# Building an Interface on a SIS Domain: A Three-Helix Minibinder Case Study

The target was a SIS domain-containing protein from Desulfuromonas sp., possibly only one domain of the full sequence. SIS domains are best known for binding phosphosugars.

Target sequence: MSSEKLARAADAHTAVCRQLVETCSDDLERFARQLVETFHGGQRLFIIGSGPLGALASLAANRFIYRLDLDRPALPAMALTSDAVLASALGRDGNSDQVFSRQLGALAAPGDVVLALAGDEQDALLRNGLATAREIGCQTALLTSAHSPLLREQFDMVFVCDADSSARRDEAILFACHLLCELVEAELFGI

The binder was a 64-residue minibinder made largely of helices.

Starting design: SEEERRRLRLEAAQERLLREAEDPEEAHMVRQMFPFMLGNGYTAEEYLYWARKNLKVLRARRRR

The starting design sat on the target through helices 2 and 3. The site was mostly greasy: target F39, L75, L188, F189 and I191, with prolines P73 and P76 nearby. Polar features lay around it, namely target H40, E187 and D71, along with exposed backbone near the chain's end.

On binder helix 2, F36 filled the centre, touching target F39, P73, L75, L188 and F189. M29 and M33 lay against F189, P35 against H40, and H28 hydrogen-bonded to E187. On helix 3, W50 covered target D71, R72 and P73, K53 formed a salt bridge with D71, and N54, V57, L58 and R61 lined F189, G190 and I191. Helix 1 faced away.

Both the structures and the outcomes described here were computed from predicted complexes, not measured at the bench.

## 1. M29→F and K53→I

This variant changed helix 2 and helix 3 together. M29 had rested on target F189, while K53 had paired its positive charge with target D71.

Binding affinity following M29→F and K53→I was predicted to be lower, so the reference stayed as it was. F29 reached target L188, F189 and G190, but I53 only grazed D71, and H28 lost its hydrogen bond to E187. A likely reason is that isoleucine, being uncharged, could not replace the salt bridge, though the pair was not separated.

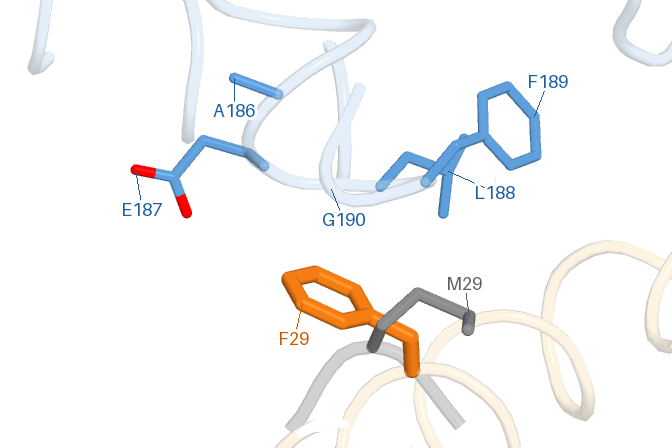
Close-up of M29→F, with the old side chain in gray, the new one in orange and target residues A186, E187, L188, F189 and G190 in blue. Each close-up shows one of several predicted models, with close polar atoms joined by dashes; the discussion ignores those that don't recur across predictions.

## 2. K56→R and R64→Q

K56 sat on helix 3 and R64 in the tail at the binder's end. Neither had a lasting contact with the target.

With K56→R and R64→Q, the binder was predicted to grip the target about the same, and the reference was kept. The new side chains also stayed clear of the target. That probably explains the result: K56→R kept its positive charge, and the charge lost at position 64 was far from the site.

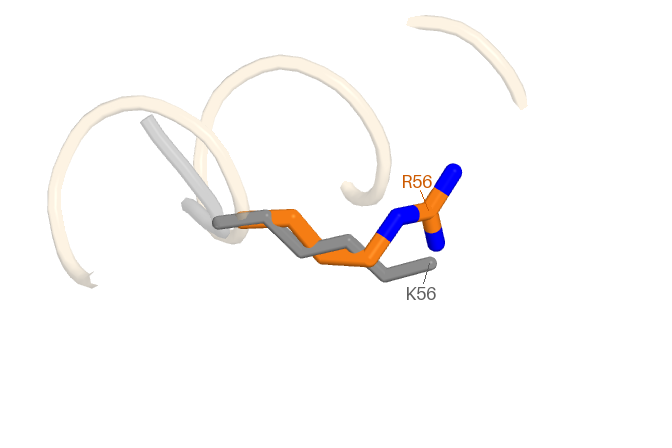
Close-up of K56→R, with no target residue near enough to be drawn.

## 3. F36→Y and V57→K

F36 was the central aromatic of helix 2, surrounded by target F39, P73, L75, L188 and F189. V57, on helix 3, lay against target I191.

F36→Y and V57→K left the binder a much weaker one by prediction, and the reference was unchanged. The model could not place this complex reliably, so no new contacts can be described. One plausible factor is the charged lysine facing greasy I191, but the added hydroxyl at position 36 could also have contributed.

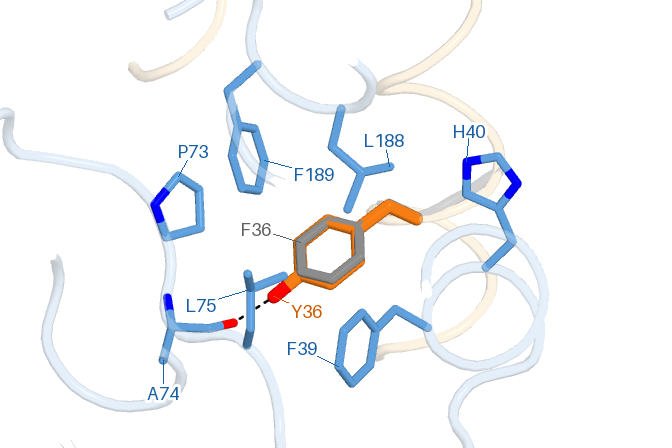
Close-up of F36→Y, with target residues F39, H40, P73, A74, L75, L188 and F189.

## 4. R9→G and Q14→R

Both positions were on helix 1, on the side away from the target, and neither side chain had a lasting contact there.

Predicted binding affinity following R9→G and Q14→R was essentially unchanged, and the reference stood. G9 and R14 made no lasting contact either. Glycine can loosen a helix, but any such effect did not show at this distant interface.

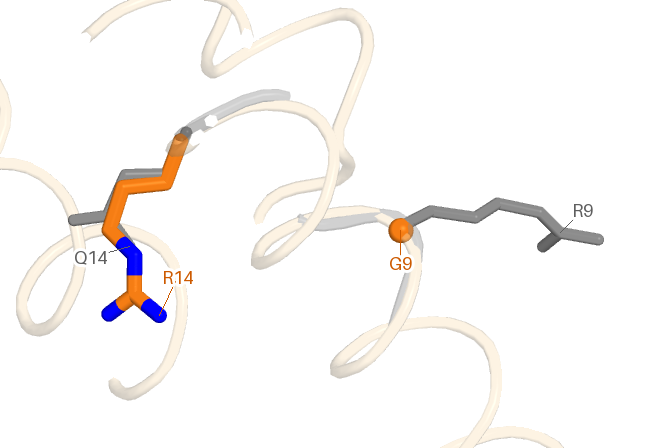
Close-up of R9→G and Q14→R, with no target residue near enough to be drawn.

## 5. M33→V and N40→E

M33 lay against target F189 from helix 2. N40, near the end of that helix, used its side chain to hydrogen-bond to the backbone of target F39.

With M33→V and N40→E, the binder was predicted to grip the target far worse, so neither change was kept. V33 still met F189. E40 instead lay against target G42 and P76, and the hydrogen bond to F39 was gone. Losing that bond for a negative charge beside a proline and a glycine is a likely cost, although the smaller V33 may have added to it.

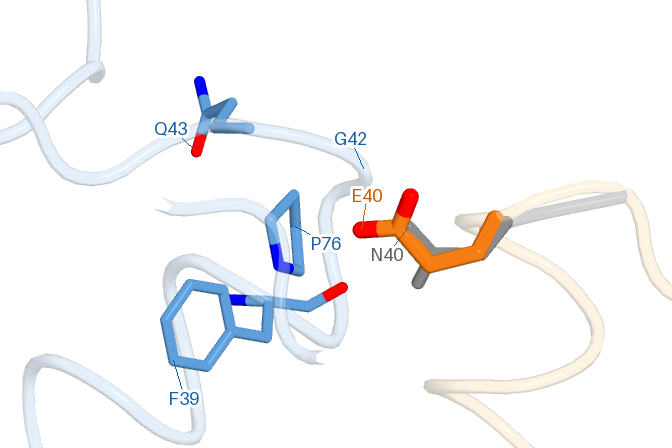
Close-up of N40→E, with target residues F39, G42, Q43 and P76.

## 6. L58→F and R61→Y

These neighbours on helix 3 served the end of the target chain. L58 covered G190, and R61 hydrogen-bonded to the backbone of G190 and I191 while lying along I191.

L58→F and R61→Y left the binder a weaker one by prediction, and the reference held. F58 only brushed G190, and Y61 moved to target L70, giving up both backbone hydrogen bonds. N54 gained contact with I191. The lost hydrogen bonds probably mattered, but the effect of F58 cannot be separated.

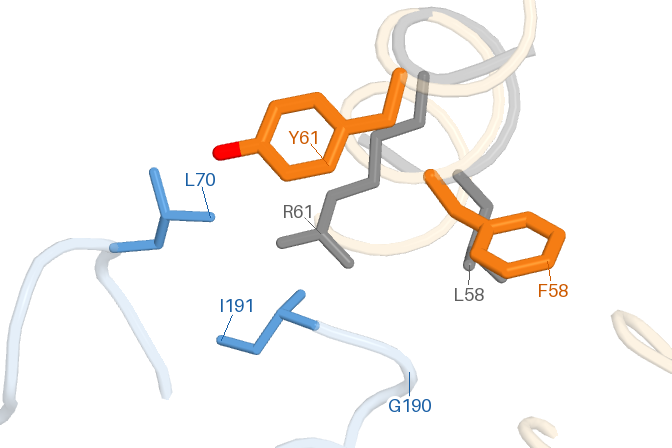
Close-up of R61→Y and L58→F, with target residues L70, G190 and I191.

## 7. Y42→F and R61→N

Y42, in the loop after helix 2, lightly touched target P73 and A74. R61 again held the backbone of target G190 and I191.

Binding affinity following Y42→F and R61→N was predicted to be lower, so the reference remained. F42 kept only a light touch on P73, and N61 had no lasting contact at all. Asparagine is shorter than arginine and uncharged, so it probably could not span the same gap.

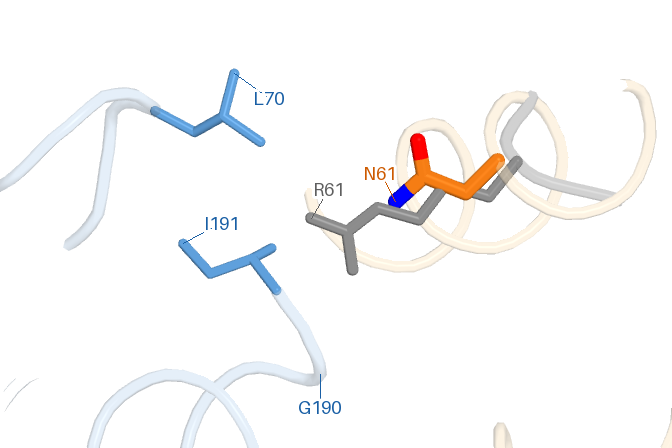
Close-up of R61→N, with target residues L70, G190 and I191.

## 8. Q32→L and M37→V

Q32, on helix 2, made a hydrogen bond from its own backbone to target H40 and laid its side chain against E187. M37, further along, had only slight contact with P73.

With Q32→L and M37→V, the binder was predicted to grip the target far worse, and the reference was retained. The complex could not be placed with confidence, so its contacts are unknown. Leucine offers no polar partner for charged E187, which may be part of the cause.

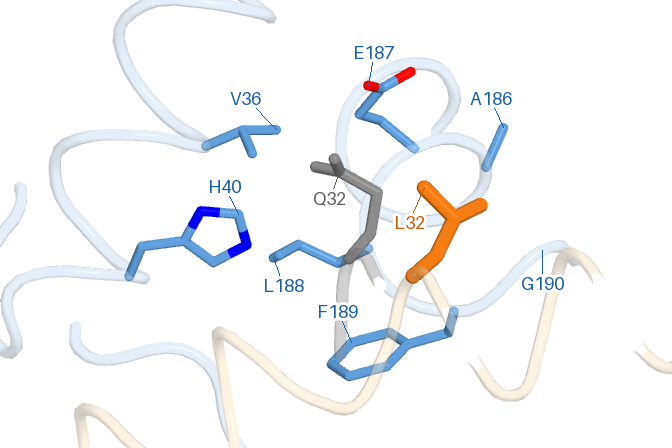
Close-up of Q32→L, with target residues V36, H40, A186, E187, L188, F189 and G190.

## 9. P35→L and N54→H

P35 touched target H40 from helix 2. N54, on helix 3, lay against F189 and hydrogen-bonded to its backbone.

P35→L and N54→H left the binder a stronger one by prediction, and both changes entered the reference. L35 kept the contact with H40. H54 hydrogen-bonded to the backbone of both D71 and F189 and touched R72, F189 and I191. Q32 gained a hydrogen bond to H40, while R61 lost its bond to the backbone of G190. The larger, aromatic histidine probably helped by covering more of the target, but the share owed to L35 is unknown.

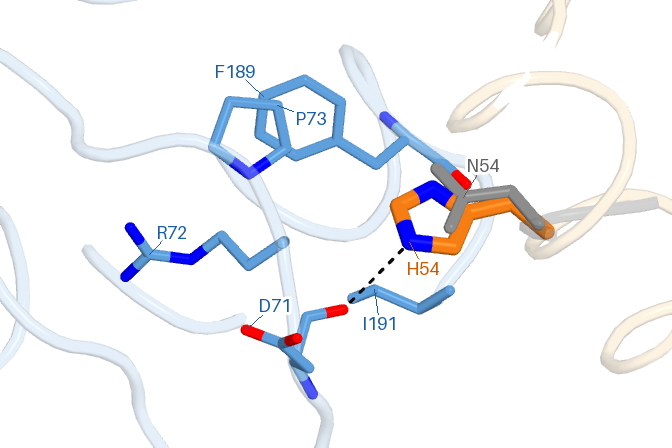
Close-up of N54→H, with target residues D71, R72, P73, F189 and I191.

## 10. M33→Y and N40→Q

In the updated reference, M33 still lay against target F189, and N40 still hydrogen-bonded to the backbone of F39.

Predicted binding affinity following M33→Y and N40→Q was lower, so the reference did not move. Y33 touched P73 as well as F189, and Q40 kept the hydrogen bond to F39 while adding P76. Elsewhere, H28 lost its contact with E187, M29 its contact with G190, and H54 its hydrogen bond to F189. The bulkier tyrosine may have disturbed these neighbours, but the contacts do not prove it.

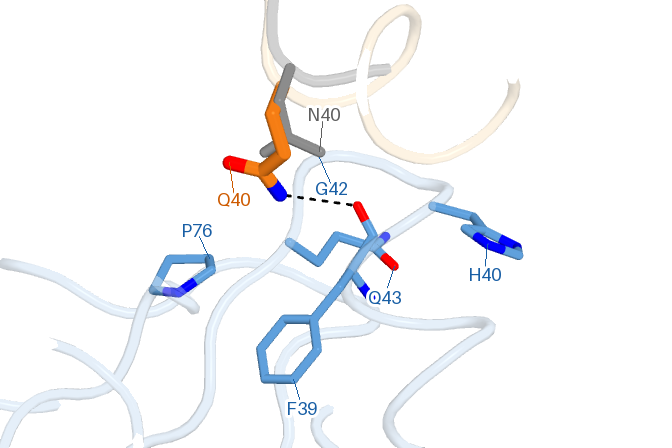
Close-up of N40→Q, with target residues F39, H40, G42, Q43 and P76.

## 11. H54→L and L58→M

H54 had hydrogen bonds to the backbone of target D71 and F189, and contacts with R72, F189 and I191. L58 covered G190.

With H54→L and L58→M, the binder was predicted to grip the target better, and both changes joined the reference. L54 kept F189 and I191 but gave up R72 and both hydrogen bonds. M58 still covered G190, and F36 lost P73. A greasy side chain probably suits F189 and I191 well enough to offset the lost polar contacts, though M58 may also have helped.

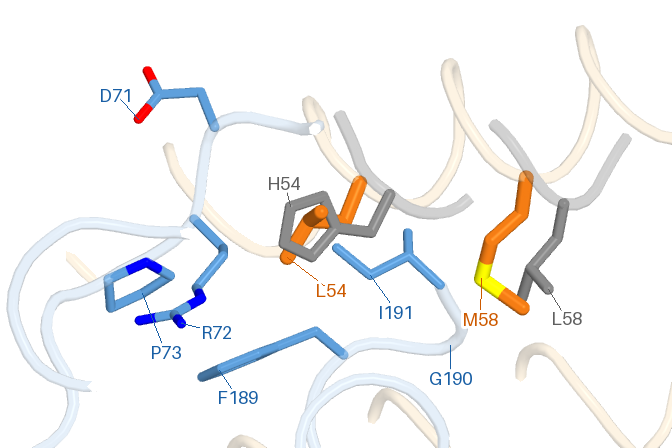
Close-up of H54→L and L58→M, with target residues D71, R72, P73, F189, G190 and I191.

## 12. L35→N and L54→V

L35 lay against target H40, and L54 against F189 and I191.

L35→N and L54→V left the binder a much weaker one by prediction, and the reference was kept. N35 still touched H40, but V54 reached only F189. Q32 swapped its hydrogen bond to H40 for one to E187. The likely reason is a loss of greasy surface, since asparagine is polar and valine is smaller than leucine.

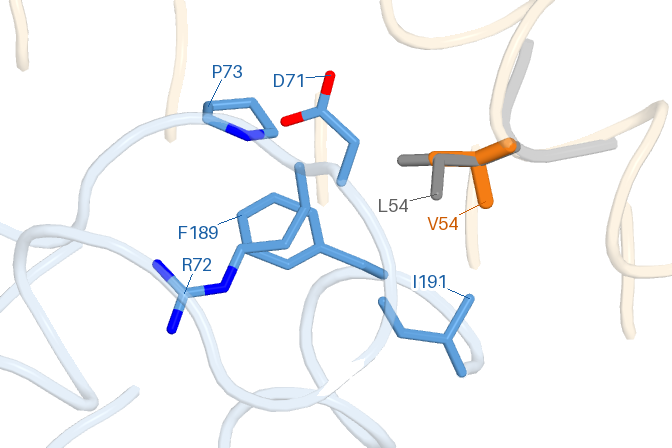
Close-up of L54→V, with target residues D71, R72, P73, F189 and I191.

## 13. L54→F and R61→S

L54 covered target F189 and I191. R61 now lay along L70 and I191 and hydrogen-bonded to the backbone of I191.

Binding affinity following L54→F and R61→S was predicted to be lower, so the reference stood. F54 spread over R72, P73, F189 and I191, yet S61 had no lasting contact. The wider reach of F54 evidently did not rescue the variant, and the loss of R61's contacts is a plausible cause.

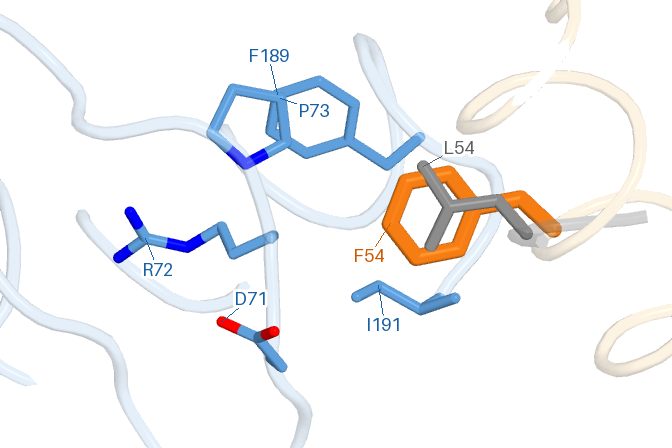
Close-up of L54→F, with target residues D71, R72, P73, F189 and I191.

## 14. F36→Y and L54→A

F36 sat among target F39, L75, L188 and F189, and L54 covered F189 and I191.

With F36→Y and L54→A, the binder was predicted to grip the target worse, and neither change was adopted. Y36 kept all four of F36's contacts and added a hydrogen bond to the backbone of A74. A54 merely grazed F189. The small alanine probably left greasy target surface uncovered, though a cost from Y36 cannot be excluded.

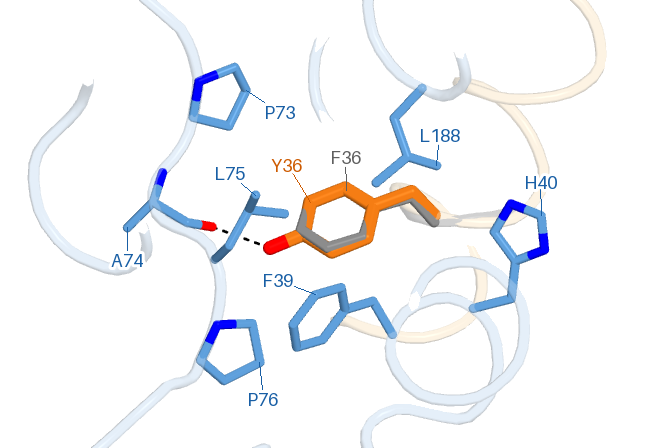
Close-up of F36→Y, with target residues F39, H40, P73, A74, L75, P76 and L188.

## 15. G39→W and V57→M

G39, near the end of helix 2, ran close to target H40, G41 and G42 with only slight contact. V57 lightly touched L70 and I191.

G39→W and V57→M left the binder a much weaker one by prediction, and the reference was unchanged. W39 pressed against H40 and G41, M57 met L70 and D71, and F36 gained P76. Contacts grew, so they do not explain the loss. Tryptophan's bulk, where glycine had sat close to the target, is one possible cause.

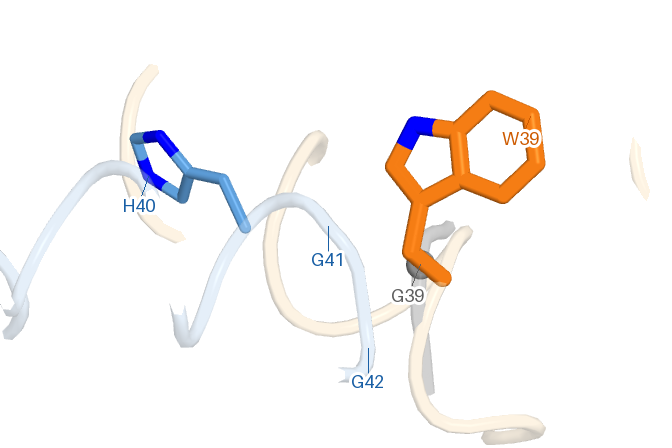
Close-up of G39→W, with target residues H40, G41 and G42.

## 16. M33→L and N40→Q

M33 lay against target F189, and N40 hydrogen-bonded to the backbone of F39.

Predicted binding affinity following M33→L and N40→Q was about the same, so the reference was retained. L33 kept F189. Q40 kept its bond to F39, added one to the backbone of Q43, and touched G42 and P76, while L54 lost I191. Both replacements preserved the character of the originals, which probably explains the even result.

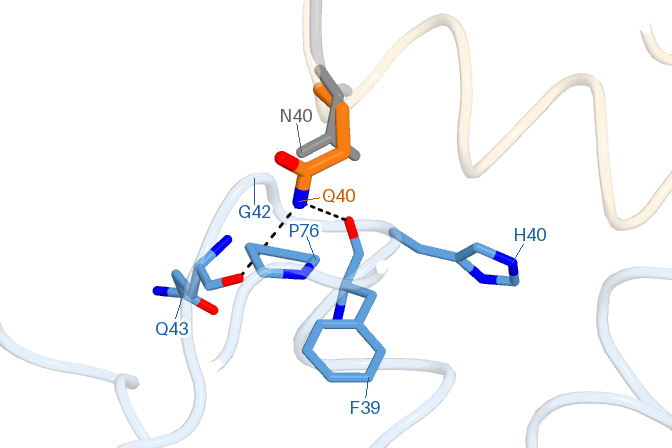
Close-up of N40→Q, with target residues F39, H40, G42, Q43 and P76.

## The best design

The overall best was the reference set by H54→L and L58→M. Relative to the start it carried P35→L, N54→L and L58→M, and it was predicted to bind far more strongly.

Final design: SEEERRRLRLEAAQERLLREAEDPEEAHMVRQMFLFMLGNGYTAEEYLYWARKLLKVMRARRRR

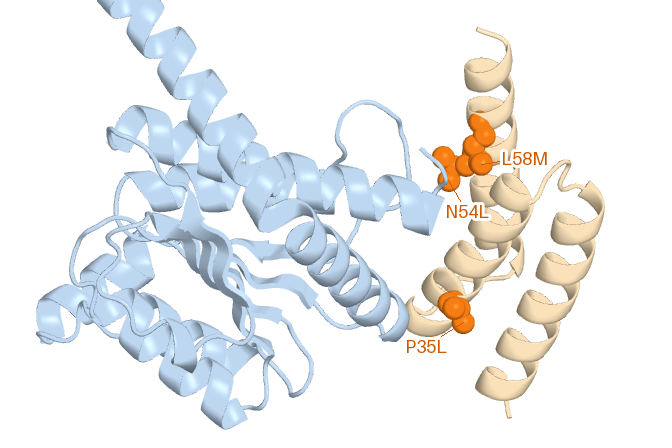
The whole final complex, with the target in pale blue, the binder in pale orange and the side chains that differ from the start as orange spheres.

## What this target wants from a binder

The predictions favored a greasy core with polar contacts at its edges. Position 54 was the clearest case: leucine, facing target F189 and I191, appeared in the best design, while valine, alanine and phenylalanine each came with a weaker prediction, always alongside a second change. Position 35 favored leucine against H40 over asparagine, with the same caution. Position 58 accepted methionine over G190, while phenylalanine appeared only in a weaker variant.

Position 36 is best left as phenylalanine, since both tyrosine variants fared worse. Position 33 tolerated leucine but may not suit tyrosine or valine.

At the edges, R61 should stay: tyrosine, asparagine and serine all lost its hydrogen bonding to the target's final residues, and all three variants weakened. Position 40 wants a neutral side chain that can hydrogen-bond to the backbone of F39, as asparagine and glutamine did and glutamate did not. Keeping K53 opposite D71 and Q32 beside H40 and E187 is also favored, though each was tested only once, in a pair.

What to avoid, with similar doubt, is charge or extra length at V57 and bulk at G39. Changes on helix 1, or at positions 56 and 64, were predicted to matter little.